# Fitting a minibinder to a cupin domain

An arginine sits at the very end of our target, a cupin domain from Saliniramus, and puts a positive charge at the edge of the binding site. Beside it runs a stretch of β-strands rich in valine and isoleucine. An 87-residue minibinder is modelled lying across this surface, mainly with its third and fourth helices.

Target sequence: MQKAVSELQAEDDRMRITRWTFAPATETGWHRHAWPYAVVPVQGGMLTVVDSEGERDYEIRTGESYARACGTEHNIVNNSNAPIVFVEIEIKR

Starting binder: MSDDSDDDEFSFDGQLELARERFSKSEVEEFADEFEDDPAEALADALENDPEIGLVIAQIIAAAAANKNFSLSEVYEEMRDFVDSYD

Predicted structure:
Amino acid sequence: MQKAVSELQAEDDRMRITRWTFAPATETGWHRHAWPYAVVPVQGGMLTVVDSEGERDYEIRTGESYARACGTEHNIVNNSNAPIVFVEIEIKR
Amino acid sequence: MSDDSDDDEFSFDGQLELARERFSKSEVEEFADEFEDDPAEALADALENDPEIGLVIAQIIAAAAANKNFSLSEVYEEMRDFVDSYD
Repeated sequence: MQKAVSELQAEDDRMRITRWTFAPATETGWHRHAWPYAVVPVQGGMLTVVDSEGERDYEIRTGESYARACGTEHNIVNNSNAPIVFVEIEIKR
Repeated sequence: MSDDSDDDEFSFDGQLELARERFSKSEVEEFADEFEDDPAEALADALENDPEIGLVIAQIIAAAAANKNFSLSEVYEEMRDFVDSYD
């Protein structure tokens, strides 16, 4: 499966901000978050979340942001037929 | 299903309008002052203690990042300009 595009937007010793662009049939690859982070959907849609407990669909909606603790480990997949874009804001605490 | 509802509402101006509708000038100004001093700590504390403002601020940051070359100081300046535009 092709990889989603990640583009570093800004980084210093306190934060990292990354834009993720998912064309249909793309994935992040398995990865682990070292820091807590916020996710801000810019262009929402139905993602598939793959983690140690399995696979599930997870809808993200434009303008509905959320936060996650550090230590989250998963692969995020766009199995839909539309592009999805979100921004991750990682907080280095 | 609605054809005329669009899914492209996410914009920098839209996020500022949301903040103006939900928060007083003093609430936004207080966060902006903390953000200038320590952006990561200000955001982390907001997300932990008052998630409503924390998530809206995260959305403002993301909108700036999504639409142009981005720096944290530019986000601060936009937030200050927004506060100064309150009546």

Nothing here is measured: every structure and every effect on binding is a prediction. Each variant makes one or two replacements in the binder and is compared with the parent, the best design up to that point.

## 1. A58G

Problem: Binder Ala58, in helix 4, grazes target Ala38, Val40 and Ile89. Is A58G harmful or helpful to the complex?

Solution: Harmful, by prediction, so the parent stays. The variant has no reliable pose on the target. Glycine removes a methyl group from a hydrophobic patch and tends to loosen helices, and either effect could be responsible.

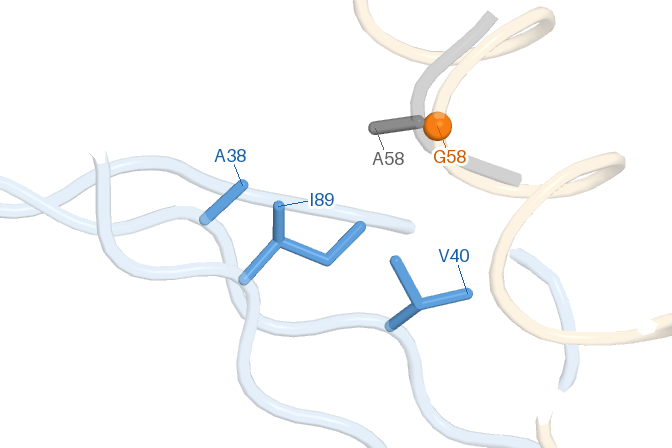
A58G beside target Ala38, Val40 and Ile89, with the old side chain in gray, the new one in orange and target residues in blue. The close-ups each come from a single predicted structure, whose polar contacts are dashed; the text goes by what most predictions agree on, which may be fewer bonds.

## 2. P39L and A62V

Problem: Binder Pro39, in helix 3, brushes target Met15, while Ala62, in helix 4, rests against target Val40 and Val87. Does binding get worse or better with P39L and A62V?

Solution: Much worse, the prediction says, and both are dropped. The binder's placement becomes uncertain. A branched valine may crowd the space that alanine fills, though the lost proline could matter too.

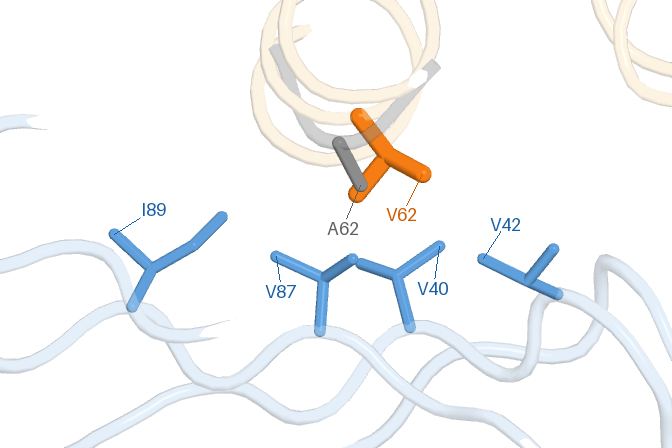
A62V with target Val40, Val42, Val87 and Ile89.

## 3. D38M and L72M

Problem: Binder Asp38, in a loop, forms a salt bridge with target Arg14. Leu72, in helix 5, lightly touches target Asp12 and Ile17. Suppose D38M and L72M are introduced. What happens to binding?

Solution: It is predicted to weaken, and the parent stands. No clear docking emerges. Methionine cannot form Asp38's salt bridge and is floppier than leucine, but the two effects cannot be separated here.

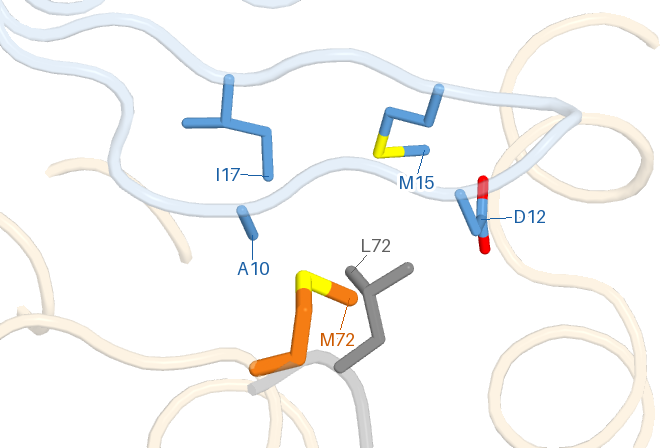
L72M with target Ala10, Asp12, Met15 and Ile17.

## 4. L47E

Problem: Binder Leu47, in helix 3, makes only glancing contact with target Ile91. Does L47E harm or help the complex?

Solution: It does great predicted harm and is discarded. The model no longer settles on a pose. Glutamate probably brings a charge into oily surroundings, where it would shed water without gaining a partner. Even a light contact can mark a demanding position.

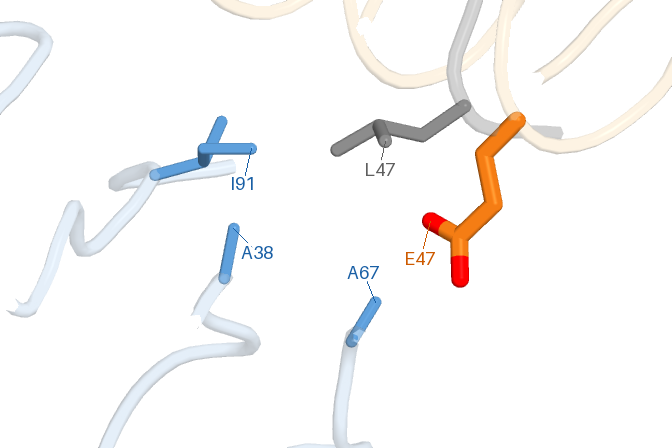
L47E, laid onto the earlier design's pose, with target Ala38, Ala67 and Ile91.

## 5. D7N and Q59T

Problem: Binder Asp7, in a loop, has no lasting target contact. Gln59, in helix 4, leans on target Val40 and hydrogen-bonds to target Ser65. Is binding worse or better with D7N and Q59T?

Solution: Worse is the prediction, so neither is kept. Asn7 also stays free of the target. Thr59 retains the hydrogen bond but loses Val40. Glutamine's length may let it do both jobs, although D7N could share the blame.

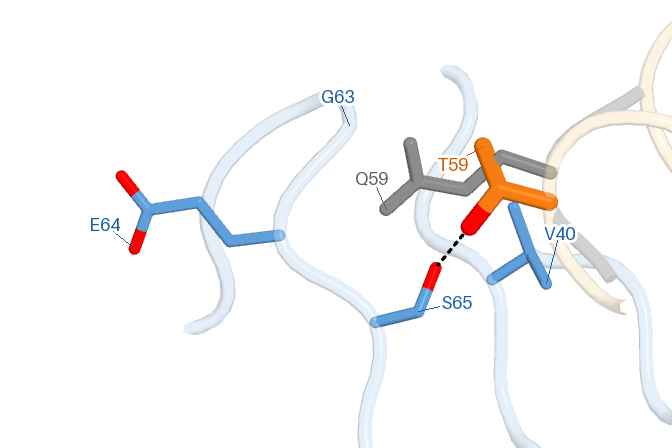
Q59T with target Val40, Gly63, Glu64 and Ser65.

## 6. A40W and F70S

Problem: Binder Ala40, in helix 3, sits against target Arg14 and Met15. Phe70, in a loop, covers target Gln9, Ala10 and Ile17. What becomes of binding if we introduce A40W and F70S?

Solution: It is expected to weaken, leaving the parent in place. The complex has no dependable arrangement. Tryptophan may be too bulky for its spot, or serine too small and polar to stand in for an aromatic ring.

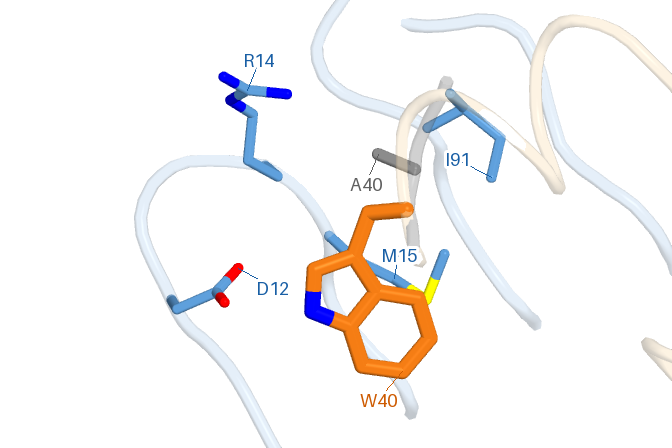
A40W with target Asp12, Arg14, Met15 and Ile91.

## 7. D6F and A66D

Problem: Binder Asp6 lies in a loop with no regular target partner, and Ala66, in helix 4, touches target Val42. Are D6F and A66D harmful or helpful?

Solution: Helpful, by prediction, and this variant becomes the parent. Asp66 forms a salt bridge with target Arg19, Phe6 finds no stable contact, and binder Phe70 loses target Gln9. The new charge pair is a plausible explanation, but neither replacement is tested alone.

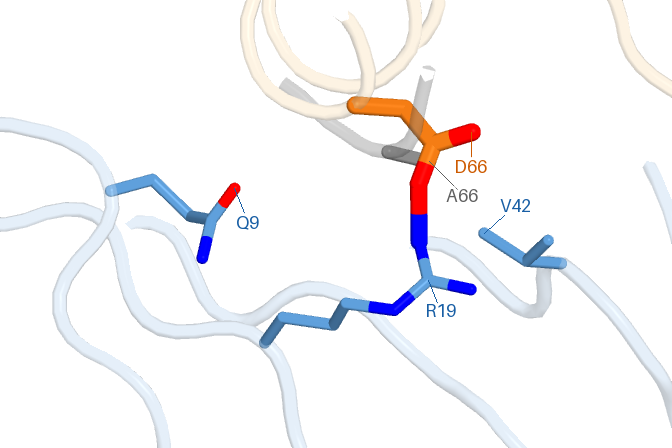
A66D with target Gln9, Arg19 and Val42.

## 8. F10V

Problem: In the new parent, the binder's loop residue Phe10 lies across target Val40 and Val42. Does binding get worse or better with F10V?

Solution: The model expects worse, so phenylalanine stays. Val10 reaches only Val42, suggesting that it takes a larger side chain to cover this patch. Farther away, binder Ala44, Asp45 and Glu48 all lose hold of target Arg93.

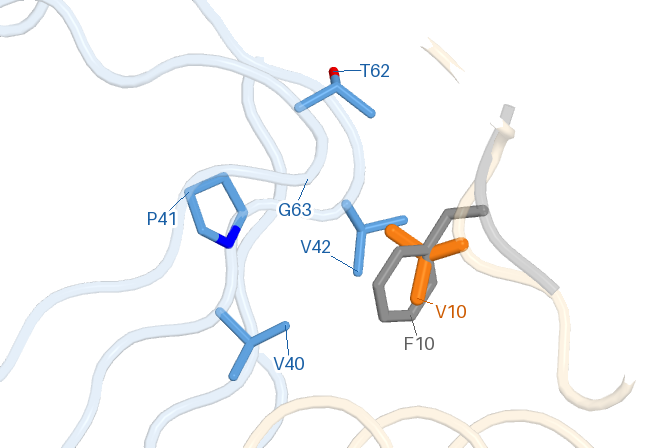
F10V with target Val40, Pro41, Val42, Thr62 and Gly63.

## 9. D38E and E48A

Problem: Binder Asp38 now only skims target Arg14, while Glu48, in helix 3, forms a salt bridge with target Arg93. Suppose we make D38E and E48A. How does binding respond?

Solution: It is predicted to weaken sharply, and both are set aside. The binder cannot be placed with confidence. Alanine removes a charge partner for Arg93, but the longer side chain at binder position 38 may also contribute.

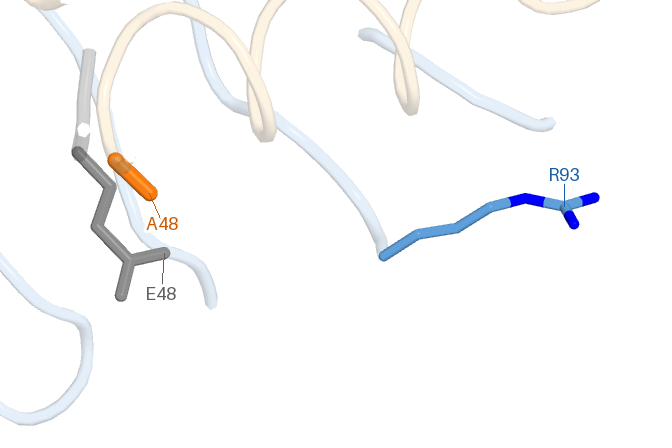
E48A with target Arg93.

## 10. A44G

Problem: Binder Ala44, in helix 3, presses against target Ile91 and Arg93. Is A44G harmful or helpful to the complex?

Solution: Helpful in the model, giving a new parent. Gly44 makes a backbone hydrogen bond to Arg93, and binder Ala65 gains contact with target Ile17. Removing the methyl group probably lets Arg93 approach the main chain, outweighing glycine's usual cost in a helix.

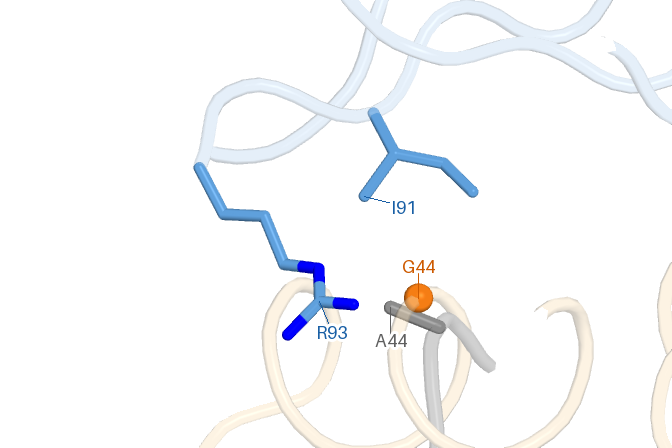
A44G with target Ile91 and Arg93.

## 11. A62K

Problem: Binder Ala62 still nestles against target Val40 and Val87. Is binding worse or better with A62K?

Solution: Far worse, as computed, so alanine remains. No convincing pose is found. Lysine is long and charged, a poor match for close hydrophobic neighbours. Together with the earlier variant carrying A62V, this suggests there is little spare room here.

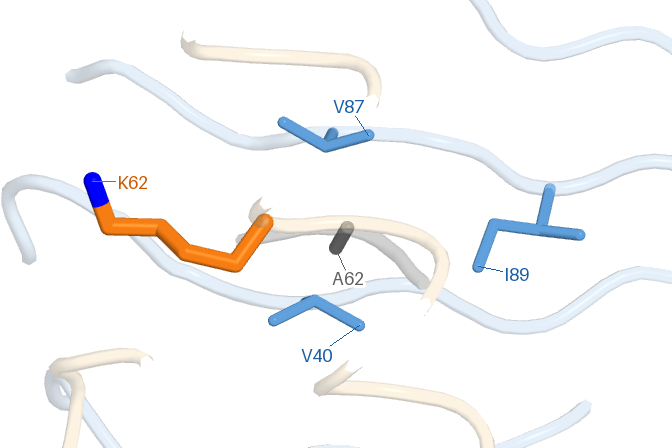
A62K, laid onto the earlier design's pose, with target Val40, Val87 and Ile89.

## 12. M1Q and A65V

Problem: Binder Met1 has no consistent target contact, and Ala65, in helix 4, meets target Ile17. What happens to binding with M1Q and A65V?

Solution: It is predicted to improve, and both pass into the next parent. Val65 touches target Gln9 as well as Ile17, Gln1 stays unengaged, and binder Leu43 loses target Met15. Valine may fill spare space, though its effect is not isolated from M1Q.

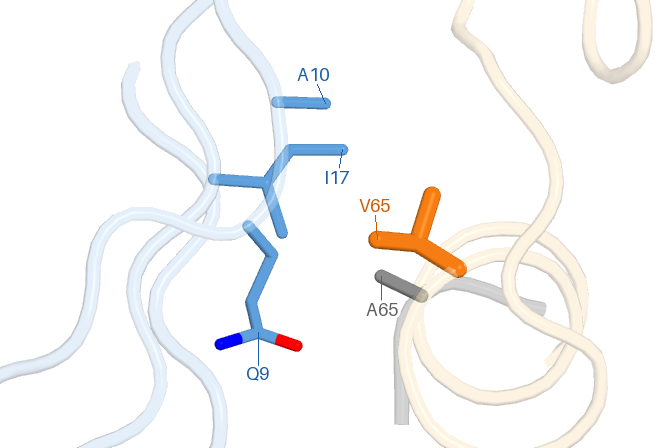
A65V with target Gln9, Ala10 and Ile17.

## 13. D87N

Problem: Asp87, the binder's last residue, makes no sustained contact with the target. Does D87N harm or help?

Solution: Neither; it is predicted to be roughly neutral, and the parent is retained. Asn87 is just as detached, although binder Val65 picks up target Ala10. This charge probably lies too far from the interface to matter much.

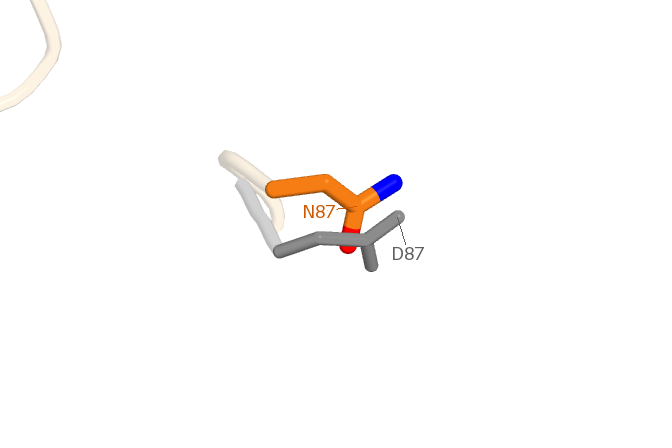
D87N, with no target residue close enough to draw.

## 14. D3S and E36K

Problem: Neither binder Asp3, in a loop, nor Glu36, in helix 2, holds on to the target. Does binding get worse or better with D3S and E36K?

Solution: Worse, according to the prediction, so both are left behind. Neither new residue engages the target, and binder Asp45 even gains a salt bridge with target Arg93. The contacts do not explain this result.

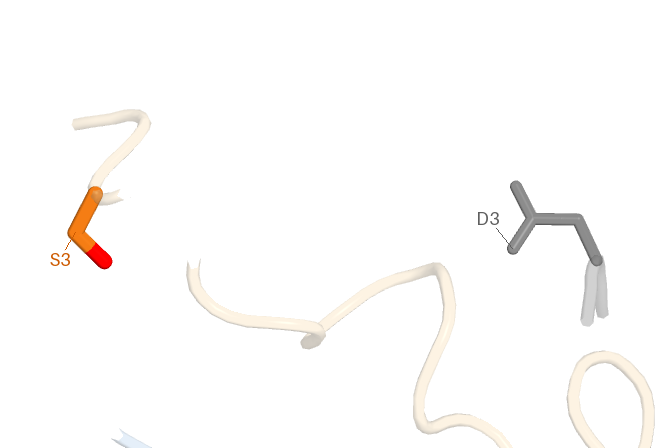
D3S, with the old binder laid onto the new pose and no target residue close enough to draw.

## 15. E9P and L55F

Problem: The binder's loop residue Glu9 touches target Thr62, and Leu55, in helix 4, lies against target Ser65 and Tyr66. Suppose E9P and L55F go in. What happens to binding?

Solution: It is expected to weaken, and the parent carries on. Pro9 loses Thr62, Phe55 keeps leucine's partners, and binder Leu43 regains target Met15. Proline may constrain the loop awkwardly, or the ring may fit less well than leucine.

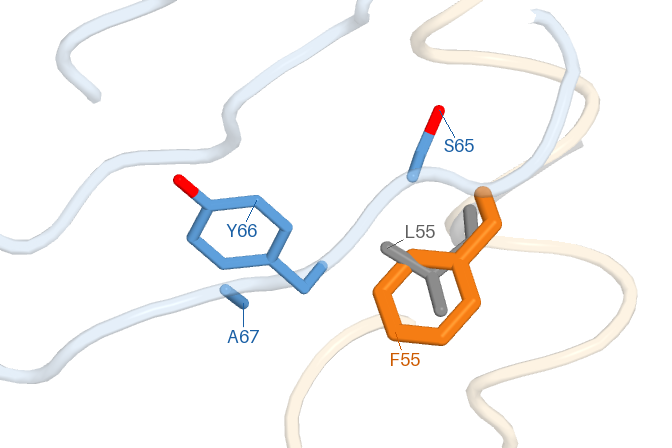
L55F with target Ser65, Tyr66 and Ala67.

## 16. A40G and N67V

Problem: Binder Ala40 rests on target Arg14, while Asn67, in helix 4, has no steady partner on the target. Are A40G and N67V harmful or helpful?

Solution: Neither, by prediction, so the parent is unchanged. Gly40 only brushes target Arg14, Ile91 and Arg93, and Val67 remains uninvolved. Binder Val65 gains target Ala10 while Glu48 loses its salt bridge to Arg93, changes that may offset each other.

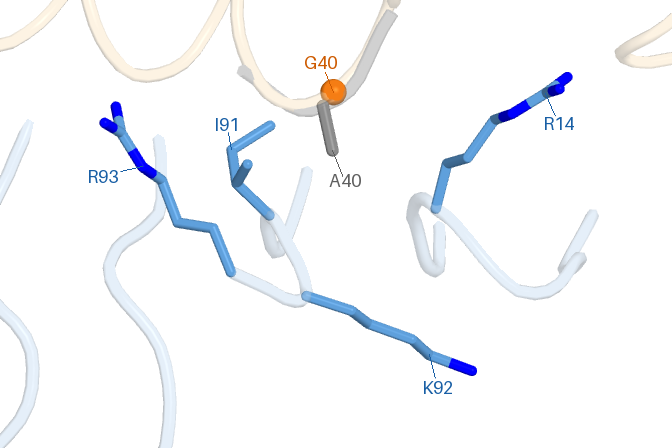
A40G with target Arg14, Ile91, Lys92 and Arg93.

## What this target wants

The best design is variant 12, carrying M1Q, D6F, A44G, A65V and A66D. Its interface is modelled with confidence, and its predicted binding is far better than that of the starting design.

Final binder: QSDDSFDDEFSFDGQLELARERFSKSEVEEFADEFEDDPAEALGDALENDPEIGLVIAQIIAAAVDNKNFSLSEVYEEMRDFVDSYD

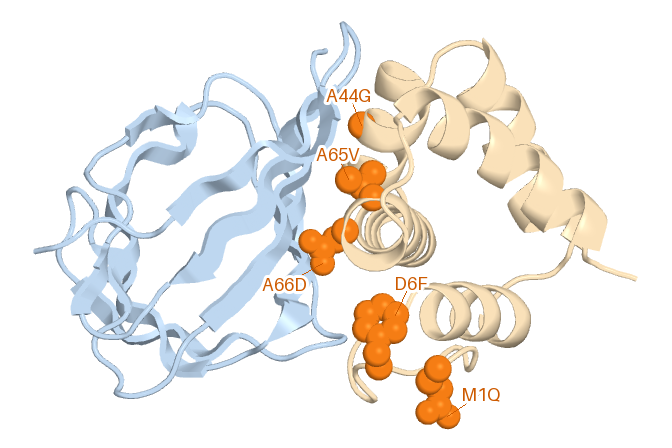
The final complex, with the target in pale blue, the binder in pale orange and side chains that differ from the start as orange spheres.

The predictions favor a hydrophobic centre with closely matched sizes. Binder Ala58 and Ala62 suit the surface around target Val40, Val87 and Ile89, while Val65 reaches target Gln9 and Ile17. Larger groups belong at Phe10, across target Val40 and Val42, and Leu47, against target Ala38, Ala67 and Ile91. Binder Leu43, Leu55, Ile61 and Leu72 extend the packing.

Around that centre, they favor polar partners. Binder Glu41 and Glu48 pair with target Arg93, and Gly44 offers it a backbone hydrogen bond. Binder Asp66 pairs with target Arg19, while Gln59 and Tyr76 hydrogen-bond to target Ser65 and Asp12, respectively. The support for Val65, Asp66, Glu48 and Gln59 comes from paired replacements, so their individual worth is less certain.

They argue against a charge at binder position 47, a long charged side chain at 62, and trimming Phe10 to valine. Glycine depends on its setting: it is favored at 44, where the backbone can meet the target's terminal arginine, and disfavored at 58, over the hydrophobic strands.